Interviewer: The target is a bacterial GMT-like wHTH domain-containing protein.

Target sequence: MAYNLYGIIFGSKHPFGVDKFLRIAWKKNELNGEANFDIDKDRFKHSNQLVLFPWMRNLTKIEKFEKELSEFLLEKDRANKEVYDFTLEHGHIPRHAHIVVKKLKIENKIIYSGRCCISYDKCYNHNNKEIKIFRRVV

Starting minibinder sequence: GDEAVRFRGPGRPLSEREAAREFASQVRRLFSLSESARIRVFASRFRDRLHLLAIVRDPDGSLRYFFVILSPDGRILPEN

In silico complex, binder last:
């Protein structure tokens, strides 16, 4: 599809719109993955350059994210807001982060009590914010 | 806070990838981003429109988010 690029760019420092955007995008395109361009200064790439079947593209994106988030959590102790921000920044949703955090806890690689608190409500909503620290098992 | 800026692109139809690249360029220019700011662009199609999200991490570690919705101008082009 060809697109004319004109209109209004809306900017914000708050992730509410991003959280909603990504959740809908992953729900609609969970098998194909439309949130996949990584444009940095020197590189522009498809995140899924070679896949045999359409459904493998989404699995590859999620597996890459899981590895990156695991490395992020094992580098040092992290707050839930840091994990939430990391997740959205990489184009992923809290559900994807929940899976990683729970897996690492089951594997005894990180420690935290109760719920993981990786959500807009727990990280940004003044009435319901909590601080959760994911501590590495050293 | 929140802000909105009117913009105009190159005046020709763009593929999804070209639109994402041009959007990142426009965000960098219109909002005077640092050369060391990292920009990631995500695209999703909803109801025949292209939604673009740019996530910017500034050198100080803070995050900014930019959105645009583009109308299609023709046939769907293959990604790649």
């Amino acid at each position: 599809m060809a697109y004319n690029l004109y209109g209004i760019i809306f900017g914000s420092k708050h992730p509410f719109g991003v959280d909603k955007f990504l959740r809908i995008a992953w729900k609609k395109n969970e098998l194909n993955g439309e949130a996949n361009f990584d444009i940095d200064k020197d590189r522009f790439k498809h995140s899924n350059q070679l896949v045999l079947f359409p459904w493998m593209r989404n699995l590859t994106k999620i597996e890459k994210f899981e590895k990156e988030l695991s490395e992020f959590l094992l580098e040092k102790d992290r707050a839930n807001k840091e994990v939430y921000d990391f997740t959205l920044e990489h184009g992923h949703i809290p559900r994807h982060a929940h899976i990683v955090v729970k897996k690492l806890k089951i594997e005894n690689k990180i420690i935290y009590s109760g719920r993981c608190c990786i959500s807009y409500d727990k990280c940004y909503n003044h009435n319901n914010k909590e601080i959760k620290i994911f501590r590495r098992v050293v | 806070g929140d802000e909105a800026v009117r913009f105009r692109g190159p005046g020709r139809p763009l593929s999804e990838r070209e639109a994402a690249r041009e959007f990142a360029s426009q965000v960098r220019r219109l909002f005077s981003l640092s050369e060391s700011a990292r920009i990631r662009v995500f695209a999703s199609r909803f109801r025949d429109r292209l939604h673009l999200l740019a996530i910017v991490r500034d050198p100080d570690g803070s995050l900014r988010y930019f959105f645009v919705i583009l109308s299609p101008d023709g046939r769907i082009l293959p990604e790649n």

Designer: Every structure and binding effect here is computed, not measured.

Interviewer: The first round changes binder Arg8 to Val and Arg64 to Lys. What do the arginines touch?

Designer: Arg8 grazes target Leu5 and Tyr6, and Arg64 grazes target Ser12 and Lys13. The pair ranks worse. Both replacements stay marginal, but binder Val41 loses its backbone bond to target Phe37, and binder Phe7 loses some packing, so the cost may be indirect.

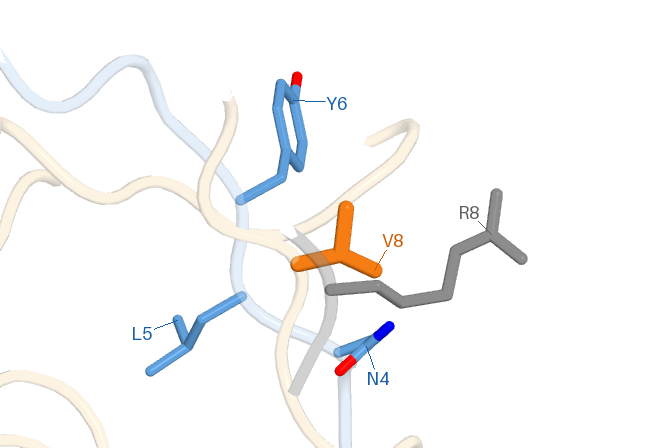
Arg8 to Val near target Asn4, Leu5 and Tyr6, with the old side chain gray, the new one orange and target residues blue. The close-ups each come from a single predicted structure, whose polar contacts are dashed; the text follows the consensus of the predictions, so the two can differ.

Interviewer: What about Glu3 to Ala with Asn80 to Asp?

Designer: Glu3 makes a backbone hydrogen bond with target Gly11, while Asn80 has no lasting contact. Predicted affinity falls. Ala3 keeps the bond and Asp80 stays free, so the contacts offer no explanation.

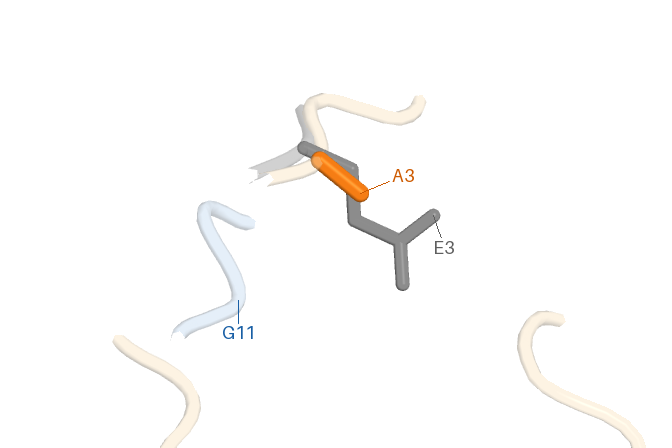
Glu3 to Ala beside target Gly11.

Interviewer: And Arg40 to Tyr with Phe67 to Leu?

Designer: Arg40 forms a salt bridge with target Asp38 and a hydrogen bond with His90. Phe67 pairs with target Phe10 through the backbone and rests on Gly17 and Val18. The calculation strongly disfavors the change and finds no reliable binding pose. Losing either the charge or the ring's packing could be responsible.

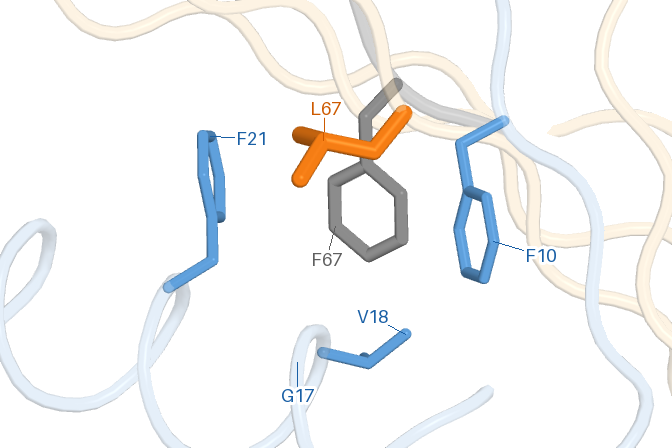
Phe67 to Leu, with target Phe10, Gly17, Val18 and Phe21.

Interviewer: How do Leu63 to Asn and Ile76 to Leu fare?

Designer: Leu63 lies against target Asp85 and Glu89; Ile76 has no regular partner. The mutations are expected to hurt. Asn63 hydrogen-bonds to Glu89 but leaves Asp85, and Leu76 reaches target Tyr6. An exposed hydrogen bond competes with water and may not repay the lost packing.

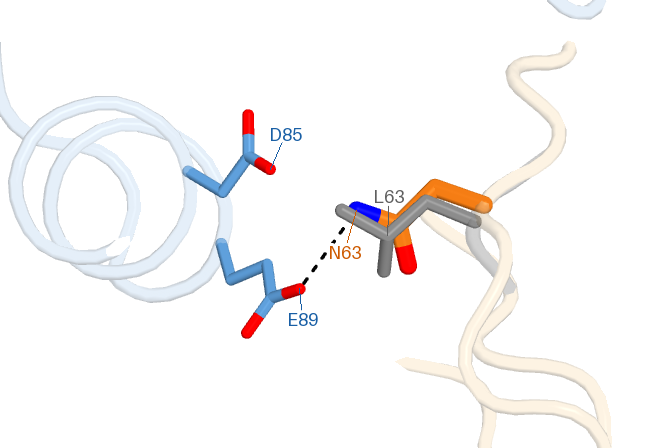
Leu63 to Asn beside target Asp85 and Glu89.

Interviewer: Next come Ala4 to Ser and Phe42 to Leu.

Designer: Ala4 skims target Ile8, Ile9 and Phe10, while Phe42 nestles against target Ala35, His90 and Gly91. This ranks far worse, with no dependable placement of the binder. Leucine may be too small to replace the ring, though serine's strand position could matter too.

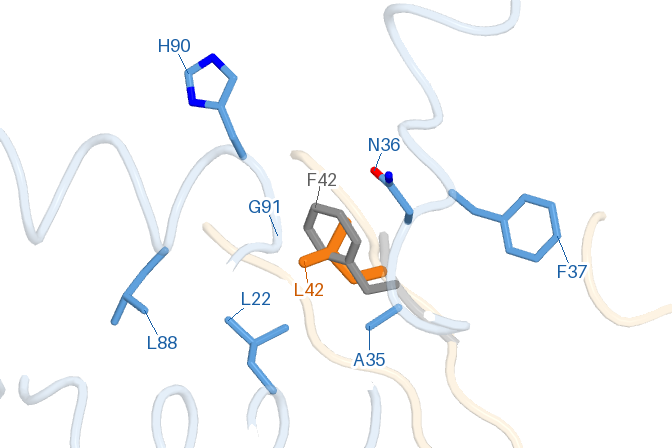
Phe42 to Leu, with target residues including Ala35, His90 and Gly91.

Interviewer: What happens with Arg8 to Pro, Glu16 to Pro and Phe46 to Leu?

Designer: Arg8 is peripheral, Glu16 sits near the like-charged target Glu34, and Phe46 covers target Ile24 and Lys28. Together they are predicted to diminish binding. The charge clash disappears and Leu46 keeps both partners, but the binder's first helix slips off target Phe37. Proline lacks a backbone hydrogen-bond donor and may disturb the strand or helix.

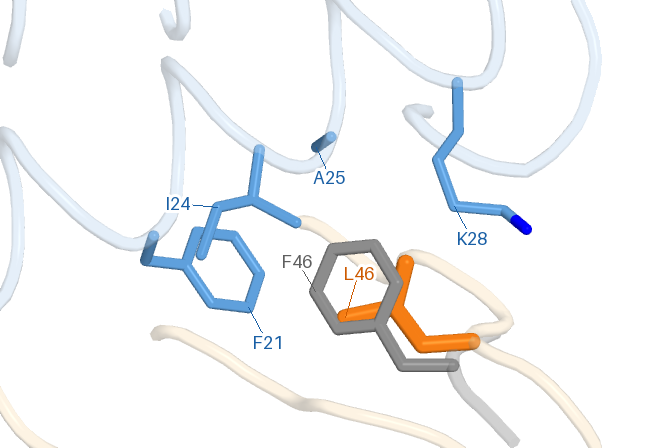
Phe46 to Leu, with target Phe21, Ile24, Ala25 and Lys28.

Interviewer: And Phe46 to Tyr with His51 to Ile?

Designer: Phe46 sits on target Ile24 and Lys28, and His51 on target Phe21. The calculation disfavors this pair. Ile51 holds Phe21, but Tyr46 only brushes target Glu30, and binder Phe67 leaves target Gly17 and Val18. Poorer coverage of that target helix is a plausible cause.

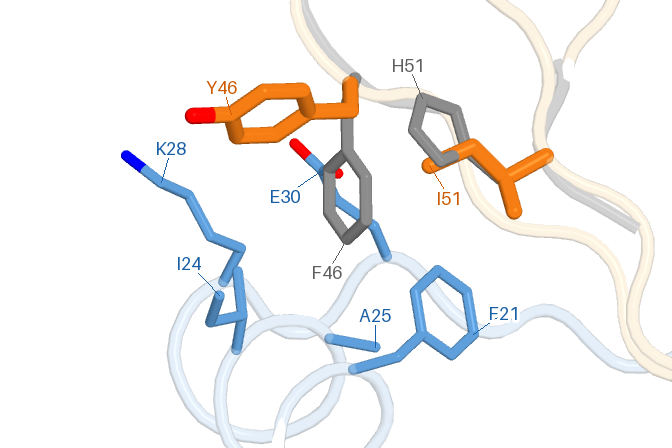
Phe46 to Tyr and His51 to Ile, with target Phe21, Ile24, Lys28 and Glu30.

Interviewer: Now Glu16 to Pro is combined with Ile76 to Pro.

Designer: Glu16 is near target Glu34, and Ile76 has no persistent contact. Predicted affinity drops, so the starting sequence remains the working design. Pro16 meets target Tyr3, while Pro76 stays free. Both designs with Pro16 lose ground, hinting that its cost outweighs the relief of repulsion, though it is never tested alone.

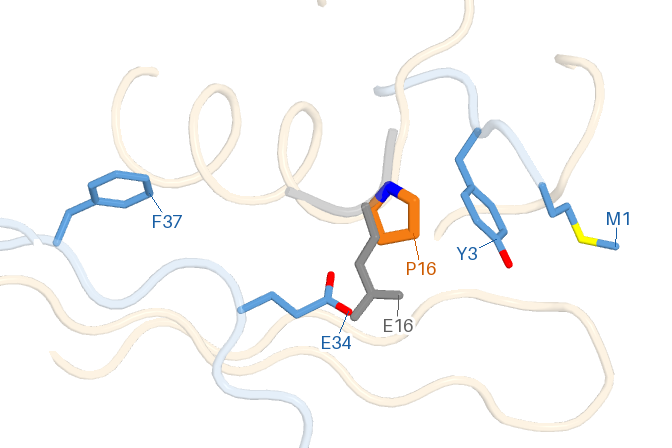
Glu16 to Pro, with target Met1, Tyr3, Glu34 and Phe37.

Interviewer: What about Phe42 to Tyr, Ser44 to Tyr and Val68 to Ser?

Designer: Phe42 contacts target Ala35, His90 and Gly91, Ser44 meets target Phe21 and Ala25, and Val68 grazes target Ile8 and Ile9. The trio is predicted to boost binding and becomes the working design. Tyr42 keeps a ring while hydrogen-bonding to the backbone of target Glu89 and Gly91. Tyr44 spreads across target Phe21, Ile24, Ala25 and Lys28, and Ser68 bonds to Ile8's backbone. Broader packing and satisfied backbone groups probably help, but the credit can't be divided.

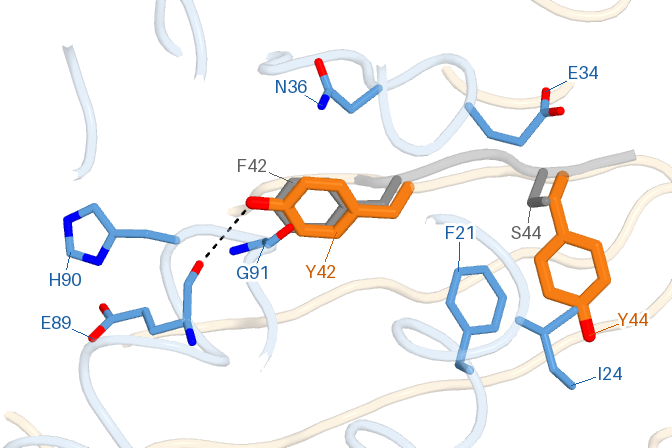
Phe42 to Tyr and Ser44 to Tyr, with target residues including Phe21, Ile24, Glu89 and Gly91.

Interviewer: From there, how do Arg45 to Leu, Tyr65 to Leu and Asp73 to Glu do?

Designer: Arg45 hydrogen-bonds to target Tyr3 and Lys28. Tyr65 pairs with target Ser12 and covers Lys13, His14, Pro15 and Val18, while Asp73 skims target Asn4. Predicted affinity falls sharply, and no trustworthy pose emerges. Losing Tyr65's broad surface is a likely contributor.

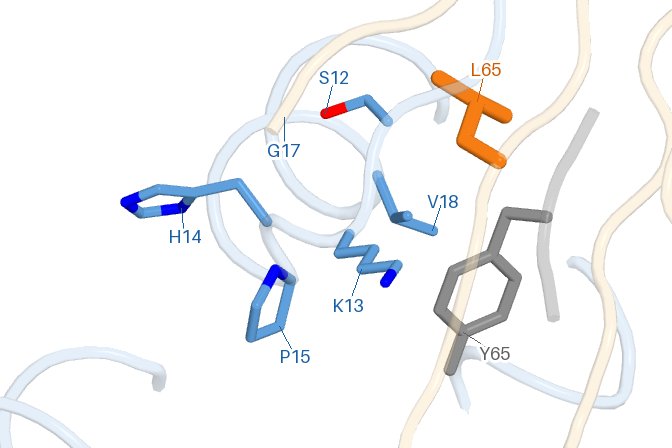
Tyr65 to Leu, with target Ser12, Lys13, His14, Pro15 and Val18.

Interviewer: And Phe23 to Gln, Val41 to Ala and Leu70 to Ile?

Designer: Phe23 leans on target Ile9, Val41 on target Ile39 with a backbone bond to Phe37, and Leu70 on target Leu5. These are expected to hurt. Gln23 and Ala41 keep their partners, but Ile70 leaves Leu5, and binder Leu14 loses its backbone bond to target Tyr3. Polar, smaller or differently branched side chains probably suit these greasy spots less well.

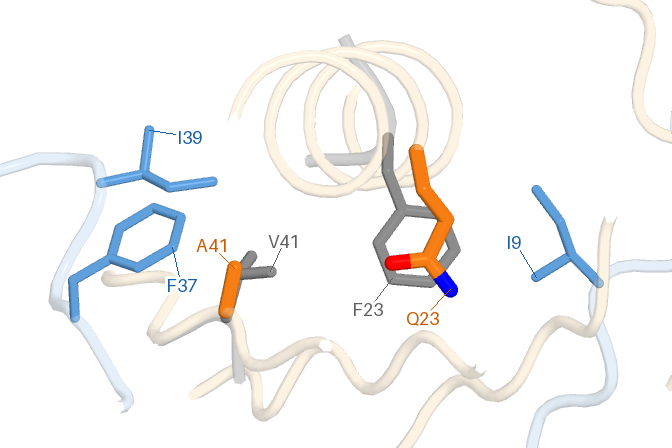
Val41 to Ala and Phe23 to Gln, with target Ile9, Phe37 and Ile39.

Interviewer: What do Glu3 to Asp and Val5 to Ala do?

Designer: Glu3 and Val5 pair through the backbone with target Gly11 and Ile9, respectively. The calculation favors the mutations, and both join the working design. The shorter residues keep the same bonds, and binder Arg45 loses one to target Tyr3, so the contacts don't account for the gain.

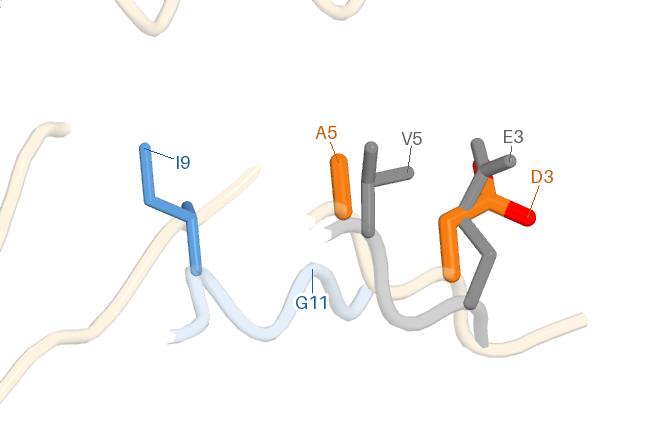
Glu3 to Asp and Val5 to Ala, with target Ile9 and Gly11.

Interviewer: Then Ala5 to Gly with Ile39 to Pro?

Designer: Ala5 pairs with target Ile9, and binder Ile39 just reaches target Asp38. The result ranks worse. Gly5 keeps its bond and Pro39 remains marginal, but binder His51 leaves target Phe21. Flexible glycine and rigid proline are both poor strand formers, which may loosen the sheet.

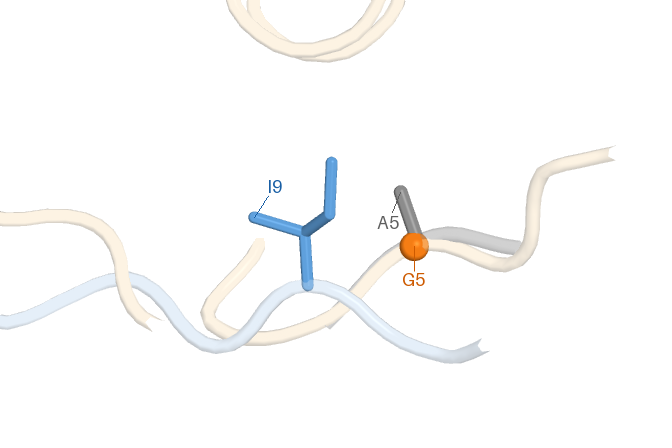
Ala5 to Gly beside target Ile9.

Interviewer: How about Asp2 to Phe, Asp3 to Glu and Ile76 to Pro?

Designer: Asp2 brushes target Gly11 and Ser12, Asp3 pairs with Gly11, and Ile76 now rests on target Tyr6 and Gly7. The set is predicted to diminish binding. Phe2 gains target Phe10, Glu3 keeps its bond, and Pro76 holds only Tyr6. Elsewhere, binder Arg17 loses a salt bridge to target Asp42 and binder His51 leaves target Phe21, which may outweigh the added packing.

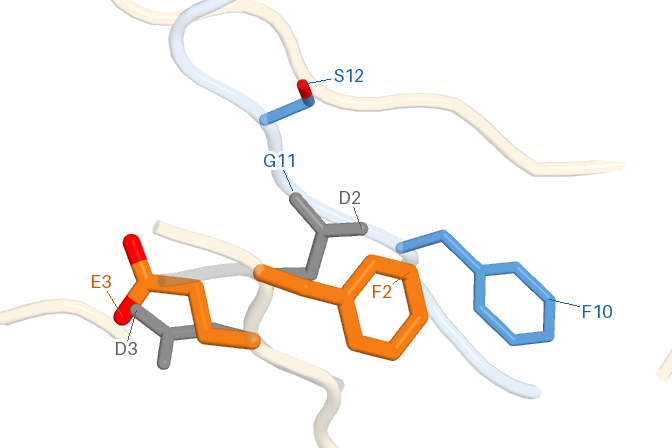
Asp3 to Glu and Asp2 to Phe, with target Phe10, Gly11 and Ser12.

Interviewer: And Glu22 to Asp with Arg64 to Trp?

Designer: Glu22 has no stable contact at this stage, and Arg64 lies along target Lys13. The pair ranks far worse. Trp64 adds target Ser12, but binder Tyr42 loses its bond to the backbone of target Glu89. That hardly explains so large a drop; aspartate may also weaken the binder's helix.

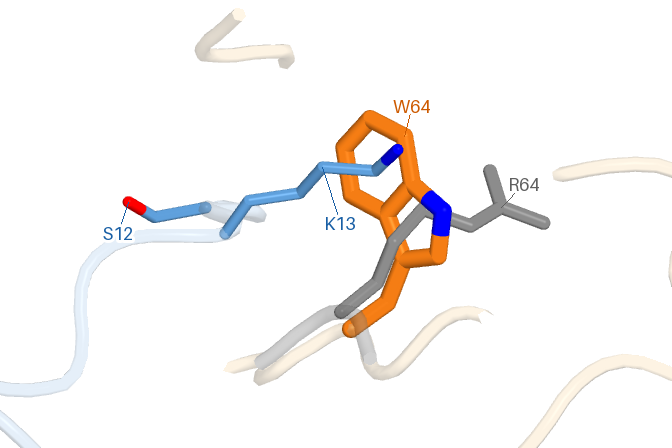
Arg64 to Trp beside target Ser12 and Lys13.

Interviewer: What of Asp2 to Glu and Arg12 to Gln?

Designer: Asp2 grazes target Gly11 and Ser12, and Arg12 grazes target Tyr3 and Asn4. Predicted affinity is essentially unchanged, and the working design stays. Both replacements remain on the fringe, which probably tolerates such polar swaps.

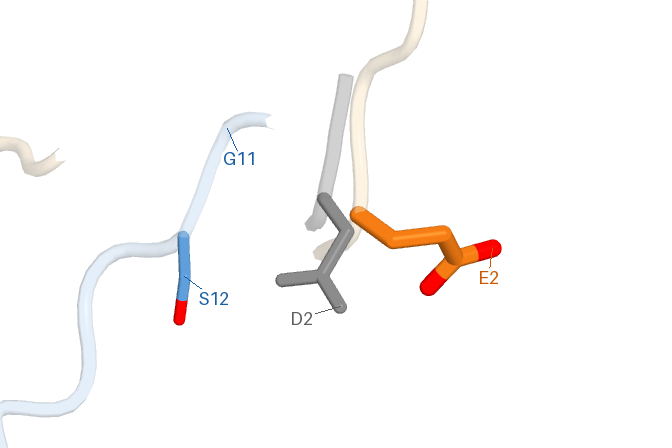
Asp2 to Glu near target Gly11 and Ser12.

Interviewer: And Ala43 to Ser with Ile76 to Pro?

Designer: Ala43 lightly touches target Phe21 and Ala35, while Ile76 sits on target Tyr6 and Gly7. This is expected to help, and both are kept. Ser43 pairs with target Asn32 through the backbone, and Pro76 retains Tyr6. Since Pro76 also appears in losing designs, the new pairing is the more tempting explanation, but neither mutation is isolated.

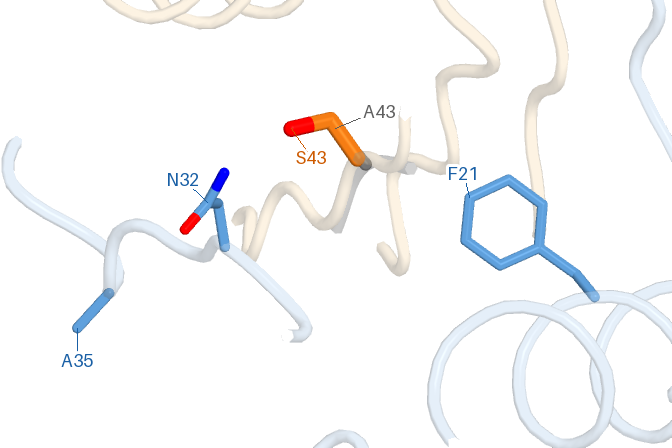
Ala43 to Ser, with target Phe21, Asn32 and Ala35.

Interviewer: Which design comes out best overall?

Designer: That one, which ranks far better than the start and has a confidently predicted interface. It carries Glu3 to Asp, Val5 to Ala, Phe42 to Tyr, Ala43 to Ser, Ser44 to Tyr, Val68 to Ser and Ile76 to Pro.

Final sequence: GDDAARFRGPGRPLSEREAAREFASQVRRLFSLSESARIRVYSYRFRDRLHLLAIVRDPDGSLRYFFSILSPDGRPLPEN

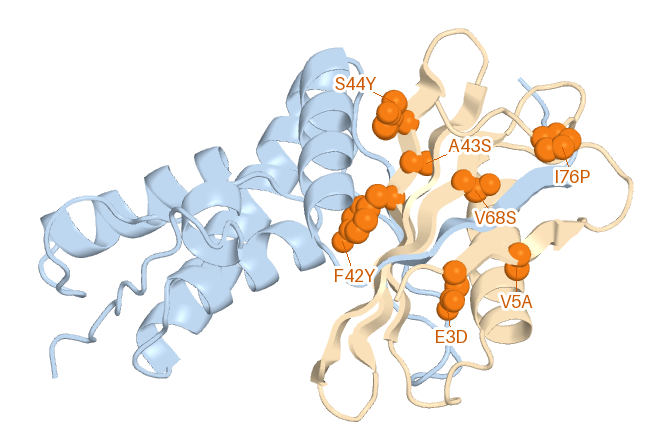
The final complex, with the target pale blue, the binder pale orange and side chains that differ from the start as orange spheres.

Interviewer: So what does this target want from a binder?

Designer: The predictions favor backbone pairing along the target's Tyr3 to Ser12 stretch, made by binder positions 3, 5, 7, 9, 14, 65 and 67, and along target Asn32 to Asn36, made by 39, 41 and 43. Asp3, Ala5 and Ser43 show that short side chains suffice for this pairing, while binder Ser68 offers a hydroxyl to target Ile8's backbone.

They also favor aromatic coverage. Binder Tyr42 bonds to the target's backbone at Glu89 to Gly91, and binder Tyr44, Phe46, Tyr65 and Phe67 cover the target's Pro15 to Lys28 region. Hydrophobic binder Phe7, Phe23 and Leu70 suit target Leu5 and Ile9, while binder Arg40 and Arg57 sit by acidic target Glu89.

With the caution that mutations always come in groups, the predictions argue against replacing those aromatic rings with leucine, putting proline at 16, or putting glycine or proline in the pairing strands. Extra contacts at the rim are no guarantee of better predicted binding.